# A nanobody against a cupin domain

A glutamate with aromatic neighbours, offering charge beside flat hydrophobic surfaces, distinguishes this site on a cupin type-2 domain-containing protein. The binder is a nanobody of 118 residues. All structures and binding effects described here are computed rather than measured, and may be mistaken.

Target: MVKNLFSAIPAKLEQEAFNSLLEHNAVKIERIVSEGHTSPESGWYDQDLHEWVLIIQGEGHLEFEDGRIEKMKAGDHLNIPARVKHKVCWTDPNQKTIWLAVFYQD

Starting nanobody: EVQLQASGGGLVQPGGSLRLSCAASGIIVRFYDTSWYRQAPGKQREVVATITTDGSTNYQDSVEGRFTISRDMAKNTVYLQMNSLKPEDTAVYFCNAKGPRQGGPDYWGQGTQVTVSS

Structure prediction before any mutation:
């Protein structure tokens, strides 16, 4: 059945919304919707899965432990290797930002 | 539809052991923080043990050293090995799977009764 990434998005978001689109043993595909939300201030995402992330619409900024900021807008994508610490430091508060994340392992 | 089926409860004497199982369908446990909770009569539900997506474990102080959480990826199942059981461990035990990021999905299974009594 065909599904659409733009459907079933709540009009009001208290925090980022996460929806699993596909799960198999080695891969998970997830939609993330942000609107001004950022990662919790305490700590970094530090996961043992590789993460390939694409912005479908909107704008978001990723911060890495070394101080690097990657500013991403619609069409931009980035691969974050396992154990590379990162967090979302900004998302556009004036629109829904839709991320597509692919988590995978060797 | 996501289902978490908890099993393995029963009646056991103090000092005994039980192994609880939580078989998952509709999700793959590798991608979720999974926890065992318990609820004794008249008490609030409390977390007992958690295994995070990367395999790190955390335990309530009262069970650390006696209980072990683990998972079997091939069977898509999370376990709680309970050793040196005490009467105060008597409760309904529930499994939970939660997306690792704040705001992620939160799934609950049906409980399994554990009774520790002479």
């Amino acid at each position: 059945m065909v599904k659409n990434l733009f459907s079933a998005i709540p009009a009001k978001l208290e925090q980022e919304a996460f929806n699993s689109l596909l799960e198999h043993n080695a891969v998970k595909i997830e939609r993330i919707v942000s609107e001004g939300h950022t990662s919790p201030e305490s700590g970094w995402y530090d996961q043992d899965l590789h993460e390939w992330v694409l912005i479908i619409q909107g704008e978001g900024h990723l911060e890495f432990e070394d101080g690097r900021i990657e500013k991403m807008k619609a069409g931009d994508h980035l691969n974050i290797p396992a154990r590379v610490k990162h967090k979302v430091c900004w998302t556009d508060p004036n629109q829904k930002t839709i991320w597509l994340a692919v988590f995978y392992q060797d | 539809e996501v289902q978490l089926q908890a099993s393995g409860g029963g009646l056991v004497q103090p000092g005994g052991s039980l192994r609880l199982s939580c078989a998952a369908s509709g999700i793959i446990v590798r991608f979720y923080d999974t926890s065992w909770y318990r609820q004794a009569p008249g008490k609030q539900r409390e977390v007992v043990a958690t295994i995070t997506t990367d395999g790190s474990t955390n335990y309530q102080d009262s069970v650390e050293g006696r209980f072990t959480i683990s998972r079997d990826m091939a069977k898509n199942t999370v376990y709680l090995q309970m050793n040196s059981l005490k009467p105060e461990d008597t409760a309904v035990y529930f499994c939970n799977a939660k997306g690792p990021r704040q705001g992620g999905p939160d799934y609950w299974g049906q409980g399994t009764q554990v009774t520790v009594s002479s």

Numbering is sequential along each chain, without an antibody scheme. Every mutation is in the nanobody, and each mutant is made from and compared with the running best, initially the starting design.

## 1. Gly103→Ala and Gly104→Leu

In CDR3, Gly103 grazes the target's Gln15, Glu16 and Phe18, and Gly104 grazes Phe18. For Gly103→Ala with Gly104→Leu, predicted binding is much lower, and no reliable pose emerges. The loop may need glycine's small size or backbone freedom, though the mutations cannot be judged separately.

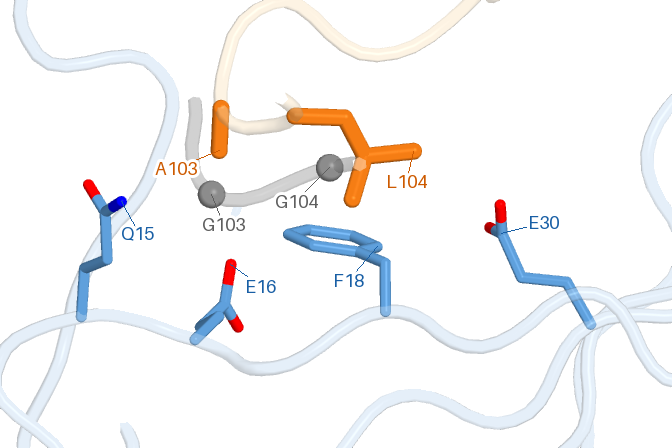
Gly103→Ala and Gly104→Leu near target Gln15, Glu16 and Phe18, with old side chains gray, new ones orange and target residues blue. Only one of the repeated predictions is pictured each time, with dashes for its possible hydrogen bonds; some don't hold up in repeat predictions, and the text doesn't count them.

## 2. Phe31→Leu

Phe31, in CDR1, rests against the target's Val27, Lys28 and Leu49. Phe31→Leu seems to hurt modelled binding badly, leaving the nanobody's placement uncertain. Leucine is hydrophobic too, but probably cannot cover this patch as a flat ring does.

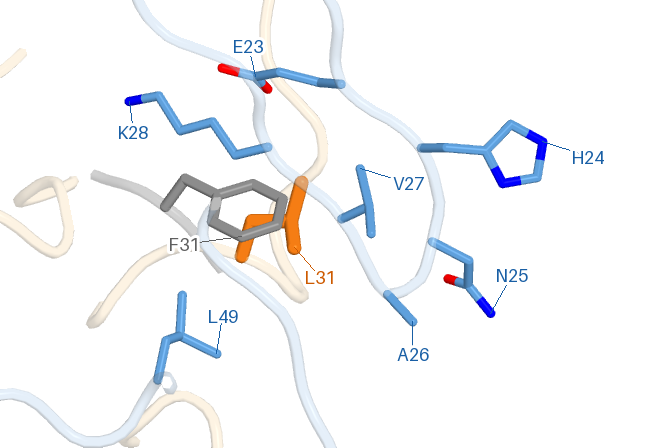
Phe31→Leu with target Val27, Lys28 and Leu49.

## 3. Gln102→Phe

Gln102, in CDR3, only brushes the target's Gln15, Glu16, Phe18 and Pro40. With Gln102→Phe, the nanobody is predicted to bind about as well as the running best. The ring settles against Pro40, apparently too little gain to matter, and the mutation is not kept.

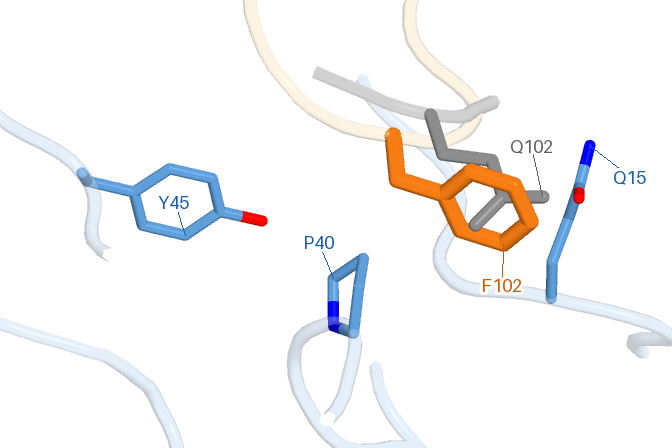
Gln102→Phe with target Gln15, Pro40 and Tyr45.

## 4. Phe31→Ile

Phe31→Ile replaces the ring lying on target Val27, Lys28 and Leu49 with a β-branched side chain. Computed binding is far lower, with no dependable pose. Taken with leucine, this suggests that hydrophobicity alone is insufficient here.

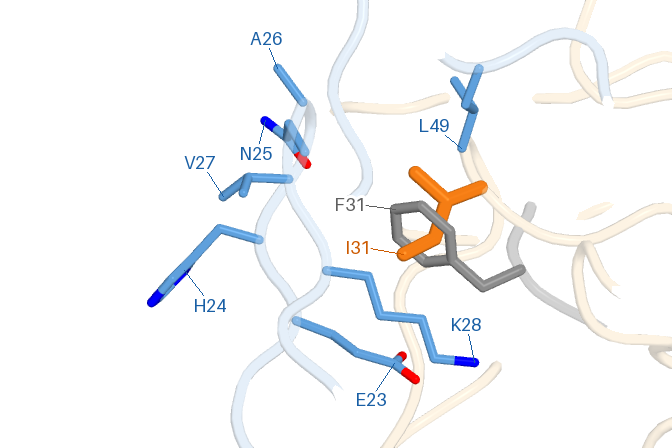
Phe31→Ile with target Val27, Lys28 and Leu49.

## 5. Arg101→Tyr

Arg101, in CDR3, lies against the target's Phe18 and Tyr45, hydrogen-bonds to Gln47 and forms a salt bridge with Glu51. Arg101→Tyr appears to damage predicted binding severely. Tyrosine contacts target Phe18, Tyr45 and Phe103 and hydrogen-bonds to Glu51, while binder Thr53 gains a hydrogen bond to target Asp48. These evidently do not make up for the lost charge pair.

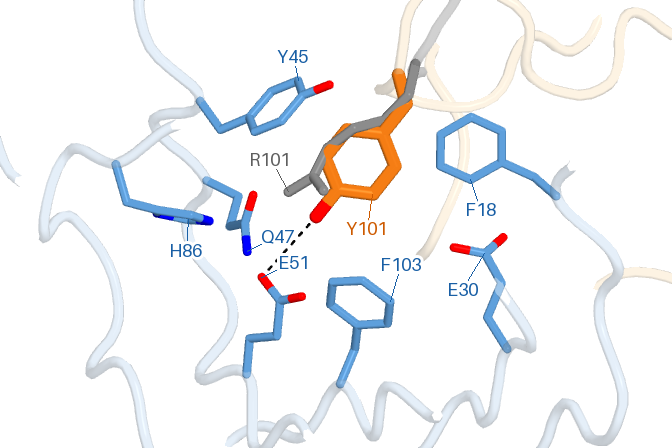
Arg101→Tyr with target Phe18, Tyr45, Glu51 and Phe103.

## 6. Phe31→Ser

Phe31→Ser puts a small polar group in place of the ring on target Val27, Lys28 and Leu49. The mutant is expected to bind more loosely. It adopts a different pose, with serine against target Gln15, so its milder loss does not show that serine suits the original patch. The ring seems to hold the original arrangement together.

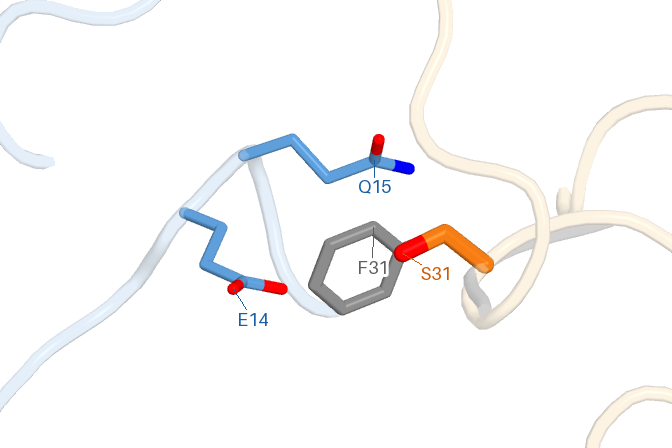
Phe31→Ser near target Glu14 and Gln15, with the old binder laid onto the new pose.

## 7. Ile28→Ser and Arg30→Phe

In CDR1, Ile28 touches the target's Glu23 and His24, its backbone hydrogen-bonding to Glu23. Arg30 pairs with target Asp48, leans on Leu49 and hydrogen-bonds to Gln105. For Ile28→Ser with Arg30→Phe, predicted binding is much lower and the pose is unresolved. Lost packing, lost charge or both could be responsible.

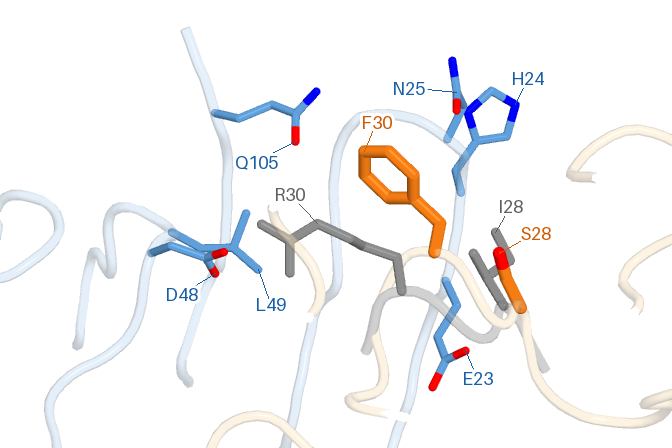
Ile28→Ser and Arg30→Phe with target Glu23, His24, Asp48 and Gln105.

## 8. Val29→Ile and Pro100→Ile

Neither Val29 in CDR1 nor Pro100 in CDR3 keeps a steady hold on the target. Val29→Ile with Pro100→Ile seems to help modelled binding, and this mutant becomes the running best.

Ile100 lies against target Gln47 and Phe103, while Ile29 still makes no lasting contact. Binder Phe31 now reaches target Phe103, Arg30 touches Gln105 and Thr53 hydrogen-bonds to Asp48, although Arg101 gives up its packing on Tyr45 and its bond to Gln47. Hydrophobic cover for Phe103 is a plausible explanation, but neither mutation is tested alone.

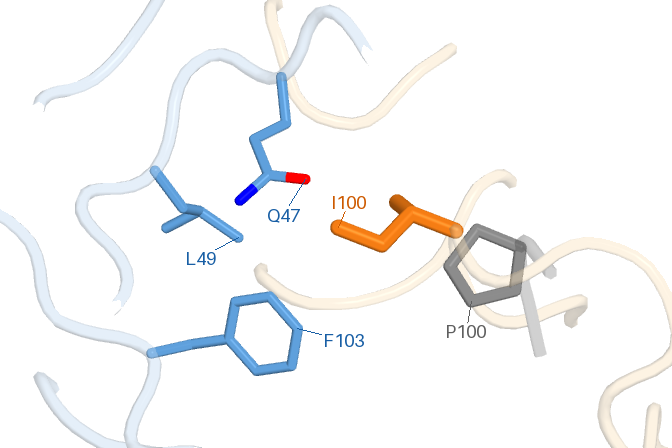
Pro100→Ile with target Gln47, Leu49 and Phe103.

## 9. Gln102→Phe

In the new running best, Gln102 touches target Pro40 and Glu41 and hydrogen-bonds to Glu41's backbone, while its own backbone bonds to Tyr45. With Gln102→Phe, the nanobody is predicted to bind more tightly, and the mutation is carried forward.

The ring spreads over target Pro40, Gly43, Trp44 and Tyr45, and the bond to Tyr45 persists. Binder Arg101 regains Tyr45, while Arg30 stops packing against Gln105. The same mutation was neutral in mutant 3, so the intervening changes probably position CDR3 where a ring can use this surface.

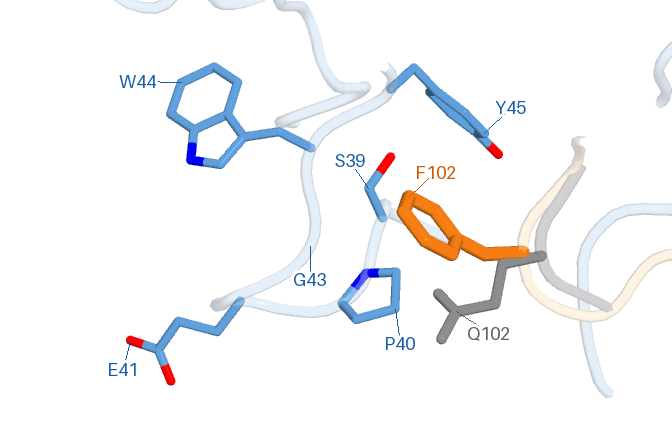
Gln102→Phe with target Pro40, Gly43, Trp44 and Tyr45.

## 10. Lys98→Arg

Lys98, in CDR3, has no persistent target contact. For Lys98→Arg, computed binding is steady. Arginine preserves the charge and likewise finds no partner on the target, and the running best keeps lysine.

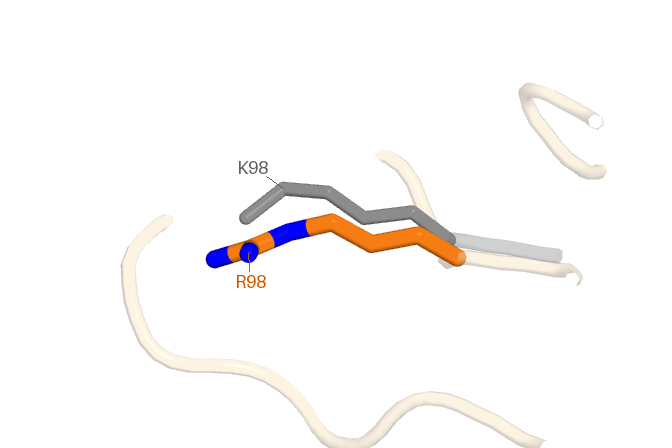
Lys98→Arg, with no target residue close enough to draw.

## 11. Phe31→Leu and Asp54→His

Phe31 now touches target Val27, Lys28, Leu49 and Phe103. Asp54, in CDR2, sits against target Asp48 and forms a salt bridge with Arg83. Phe31→Leu with Asp54→His appears very harmful to predicted binding, and no trustworthy pose remains. Leucine alone did similar damage earlier, so the cost of changing Asp54 is unknown.

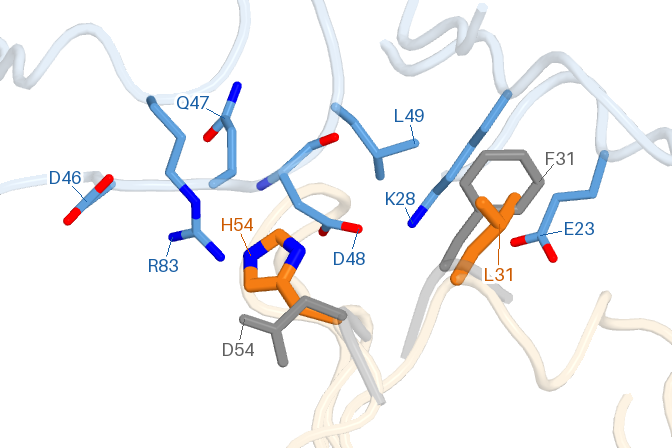
Phe31→Leu and Asp54→His near target Lys28, Asp48, Leu49 and Arg83, with the variant laid onto the earlier design's pose.

## 12. Asn58→Lys

Asn58, in CDR2, does not consistently meet the target. With Asn58→Lys, the nanobody is expected to bind much like the running best, which stands. The added charge is presumably too distant to use the site's acidic residues.

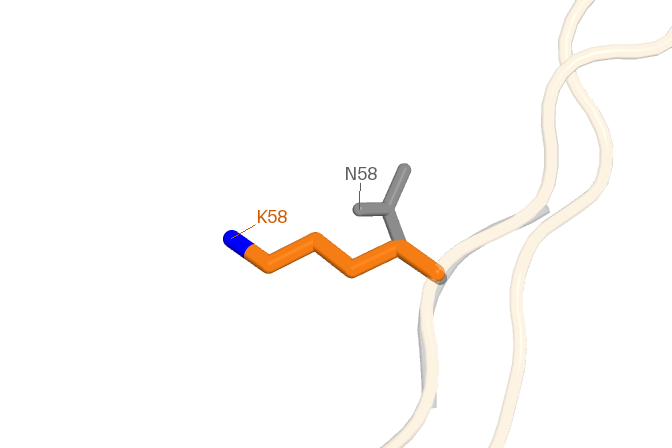
Asn58→Lys, with no target residue in drawing range.

## 13. Gly26→Asn

Gly26, in CDR1, skims the target's Glu23. For Gly26→Asn, modelled binding is essentially unchanged. Asparagine makes no stable contact, suggesting a tolerant edge of the interface, and is not retained.

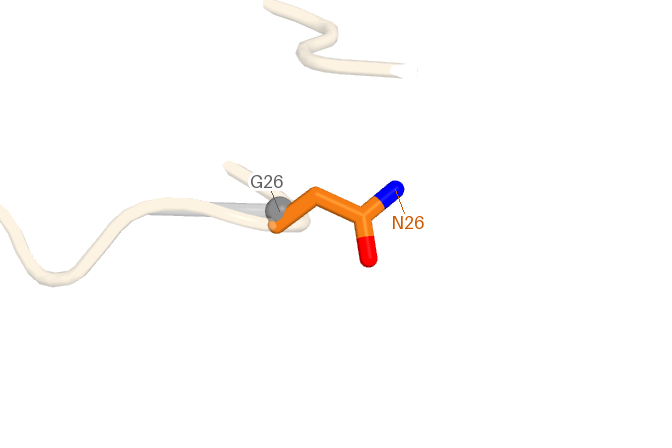
Gly26→Asn, with no target residue near enough to show.

## 14. Phe102→Leu

Phe102 covers target Pro40, Gly43, Trp44 and Tyr45, with a backbone hydrogen bond to Tyr45. Phe102→Leu seems to hurt predicted binding greatly. Leucine keeps that bond but packs only against Pro40. In CDR1, Phe31 loses target Phe103 and Tyr32 loses a hydrogen bond to target Lys28, so the broad ring may help seat the whole nanobody.

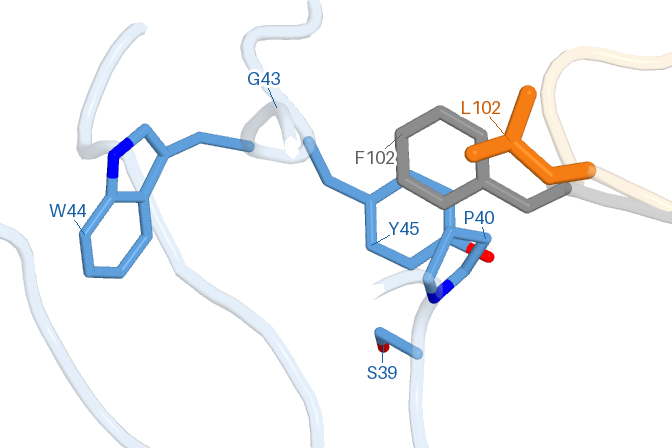
Phe102→Leu with target Pro40, Gly43, Trp44 and Tyr45.

## 15. Ile27→Ala and Gly104→Asn

Ile27, in CDR1, leans on target Glu23, and Gly104 lightly touches target Phe18. With Ile27→Ala and Gly104→Asn, the nanobody is predicted to bind far more loosely. Neither new residue holds a contact, and the pose shifts. Hydrogen bonds disappear from binder Tyr32 to target Lys28, and from the backbones of Phe102 and Gly103 to target Tyr45 and Gln15. Either lost packing or a distorted CDR3 could be the cause.

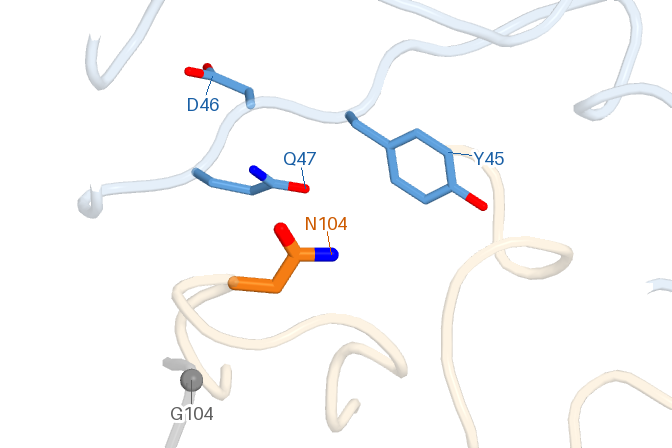
Gly104→Asn near target Tyr45, Asp46 and Gln47, with the old binder laid onto the new pose.

## 16. Ile100→Glu and Gly104→Pro

Ile100 rests on target Gln47 and Phe103, with Gly104 at the fringe of target Phe18. For Ile100→Glu with Gly104→Pro, computed binding is much lower. Glutamate brings a like charge close to target Asp48, and proline merely grazes Gln15 and Phe18. Binder Phe31 loses target Phe103, and the hydrogen bonds from Tyr32 to Lys28 and from Phe102 to Tyr45 break. Repulsion and a stiffened backbone may both contribute.

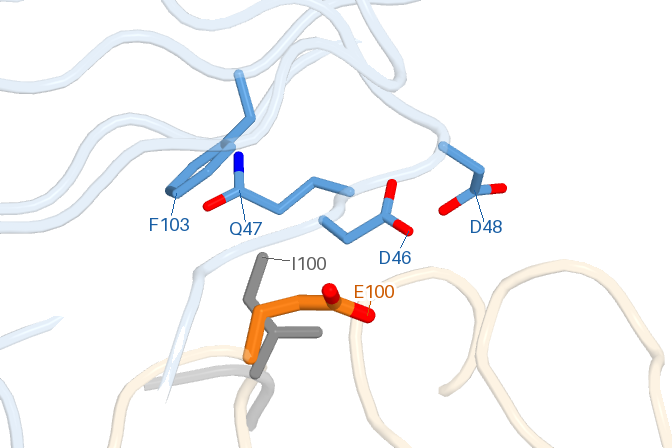
Ile100→Glu with target Gln47, Asp48 and Phe103.

## 17. Thr53→Leu and Phe102→Leu

Thr53, in CDR2, hydrogen-bonds to target Asp48, while Phe102 spans the target loop from Pro40 to Tyr45. Thr53→Leu with Phe102→Leu seems to hurt modelled binding. Leu53 trades the hydrogen bond for contact with target Leu49, Leu102 retains only Pro40, and binder Tyr32 loses its bond to target Lys28. The decline is milder than for Phe102→Leu alone, hinting that Leu53 compensates in part, though it is never tested by itself.

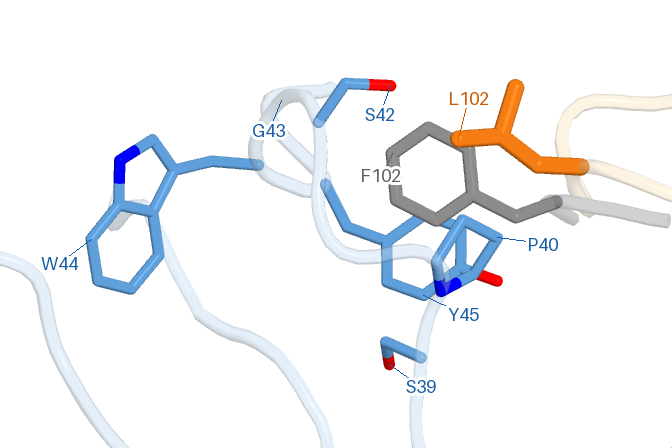
Phe102→Leu with target Pro40, Gly43, Trp44 and Tyr45.

## 18. Arg101→Tyr

Arg101 now lies among target Phe18, Tyr45 and Phe103 and forms salt bridges with Glu30 and Glu51. With Arg101→Tyr, the nanobody is expected to bind far more loosely. Tyrosine keeps the aromatic neighbours and hydrogen-bonds to target Gln47, Glu51 and His86, but binder Phe102 loses target Trp44. As in mutant 5, a well-connected neutral residue appears unable to replace a cation beside these carboxylates.

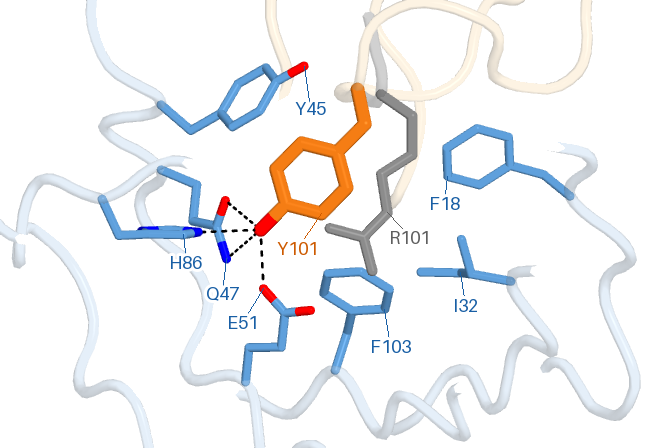
Arg101→Tyr with target Phe18, Tyr45, Gln47, Glu51 and His86.

## 19. Gly99→Ser

Gly99, in CDR3, makes no sustained contact with the target. For Gly99→Ser, predicted binding is higher, and the mutation is kept. Serine makes no such contact either, so the contacts do not explain the gain. It might restrain the loop in a useful shape.

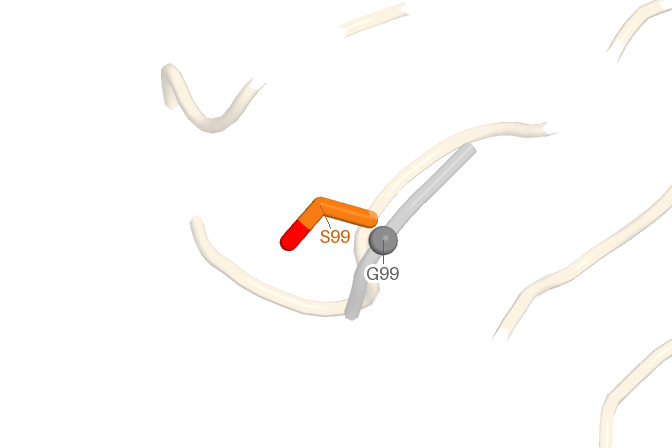
Gly99→Ser, with no target residue close enough to draw.

## What the target asks of a binder

Mutant 19 is the best design overall, carrying Val29→Ile, Gly99→Ser, Pro100→Ile and Gln102→Phe. It is predicted to bind far better than the starting nanobody, with a confidently modelled interface.

Final nanobody: EVQLQASGGGLVQPGGSLRLSCAASGIIIRFYDTSWYRQAPGKQREVVATITTDGSTNYQDSVEGRFTISRDMAKNTVYLQMNSLKPEDTAVYFCNAKSIRFGGPDYWGQGTQVTVSS

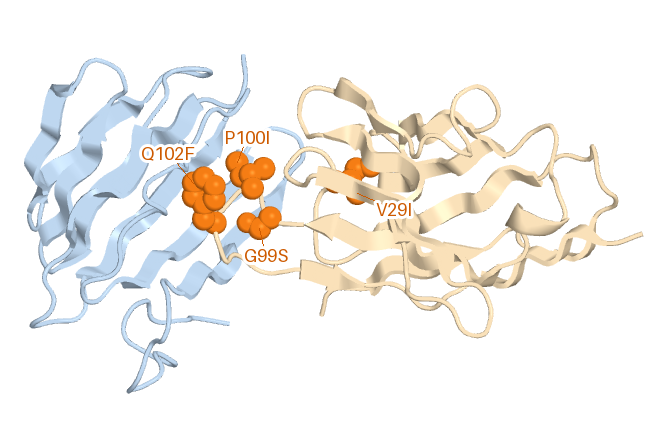
The final complex, with the target pale blue, the binder pale orange and side chains that differ from the start as orange spheres.

The predictions favor an interface built on a cation and two rings. Binder position 101 calls for arginine, pairing with target Glu30 and Glu51 amid aromatic side chains. Position 31 calls for phenylalanine over target Val27, Lys28, Leu49 and Phe103. Position 102 favors phenylalanine along the target's Pro40 to Tyr45 loop, a benefit seen once Ile29 and Ile100 are present. Ile100 supplies hydrophobic contact with target Phe103, and Ser99 helps for reasons that remain unclear.

The supporting residues are less well tested individually. Binder Ile27, Ile28 and Tyr32 gather around target Glu23, Arg30 and Thr53 engage Asp48, and Asp54 pairs with Arg83. Positions 26, 58 and 98 tolerate the substitutions tried.

The predictions disfavor smaller, non-aromatic side chains in place of either ring, and tyrosine in place of Arg101. On the weaker evidence of paired mutations, they also argue against an acid at position 100, close to target Asp48, and against replacing the binder's Gly103 or Gly104.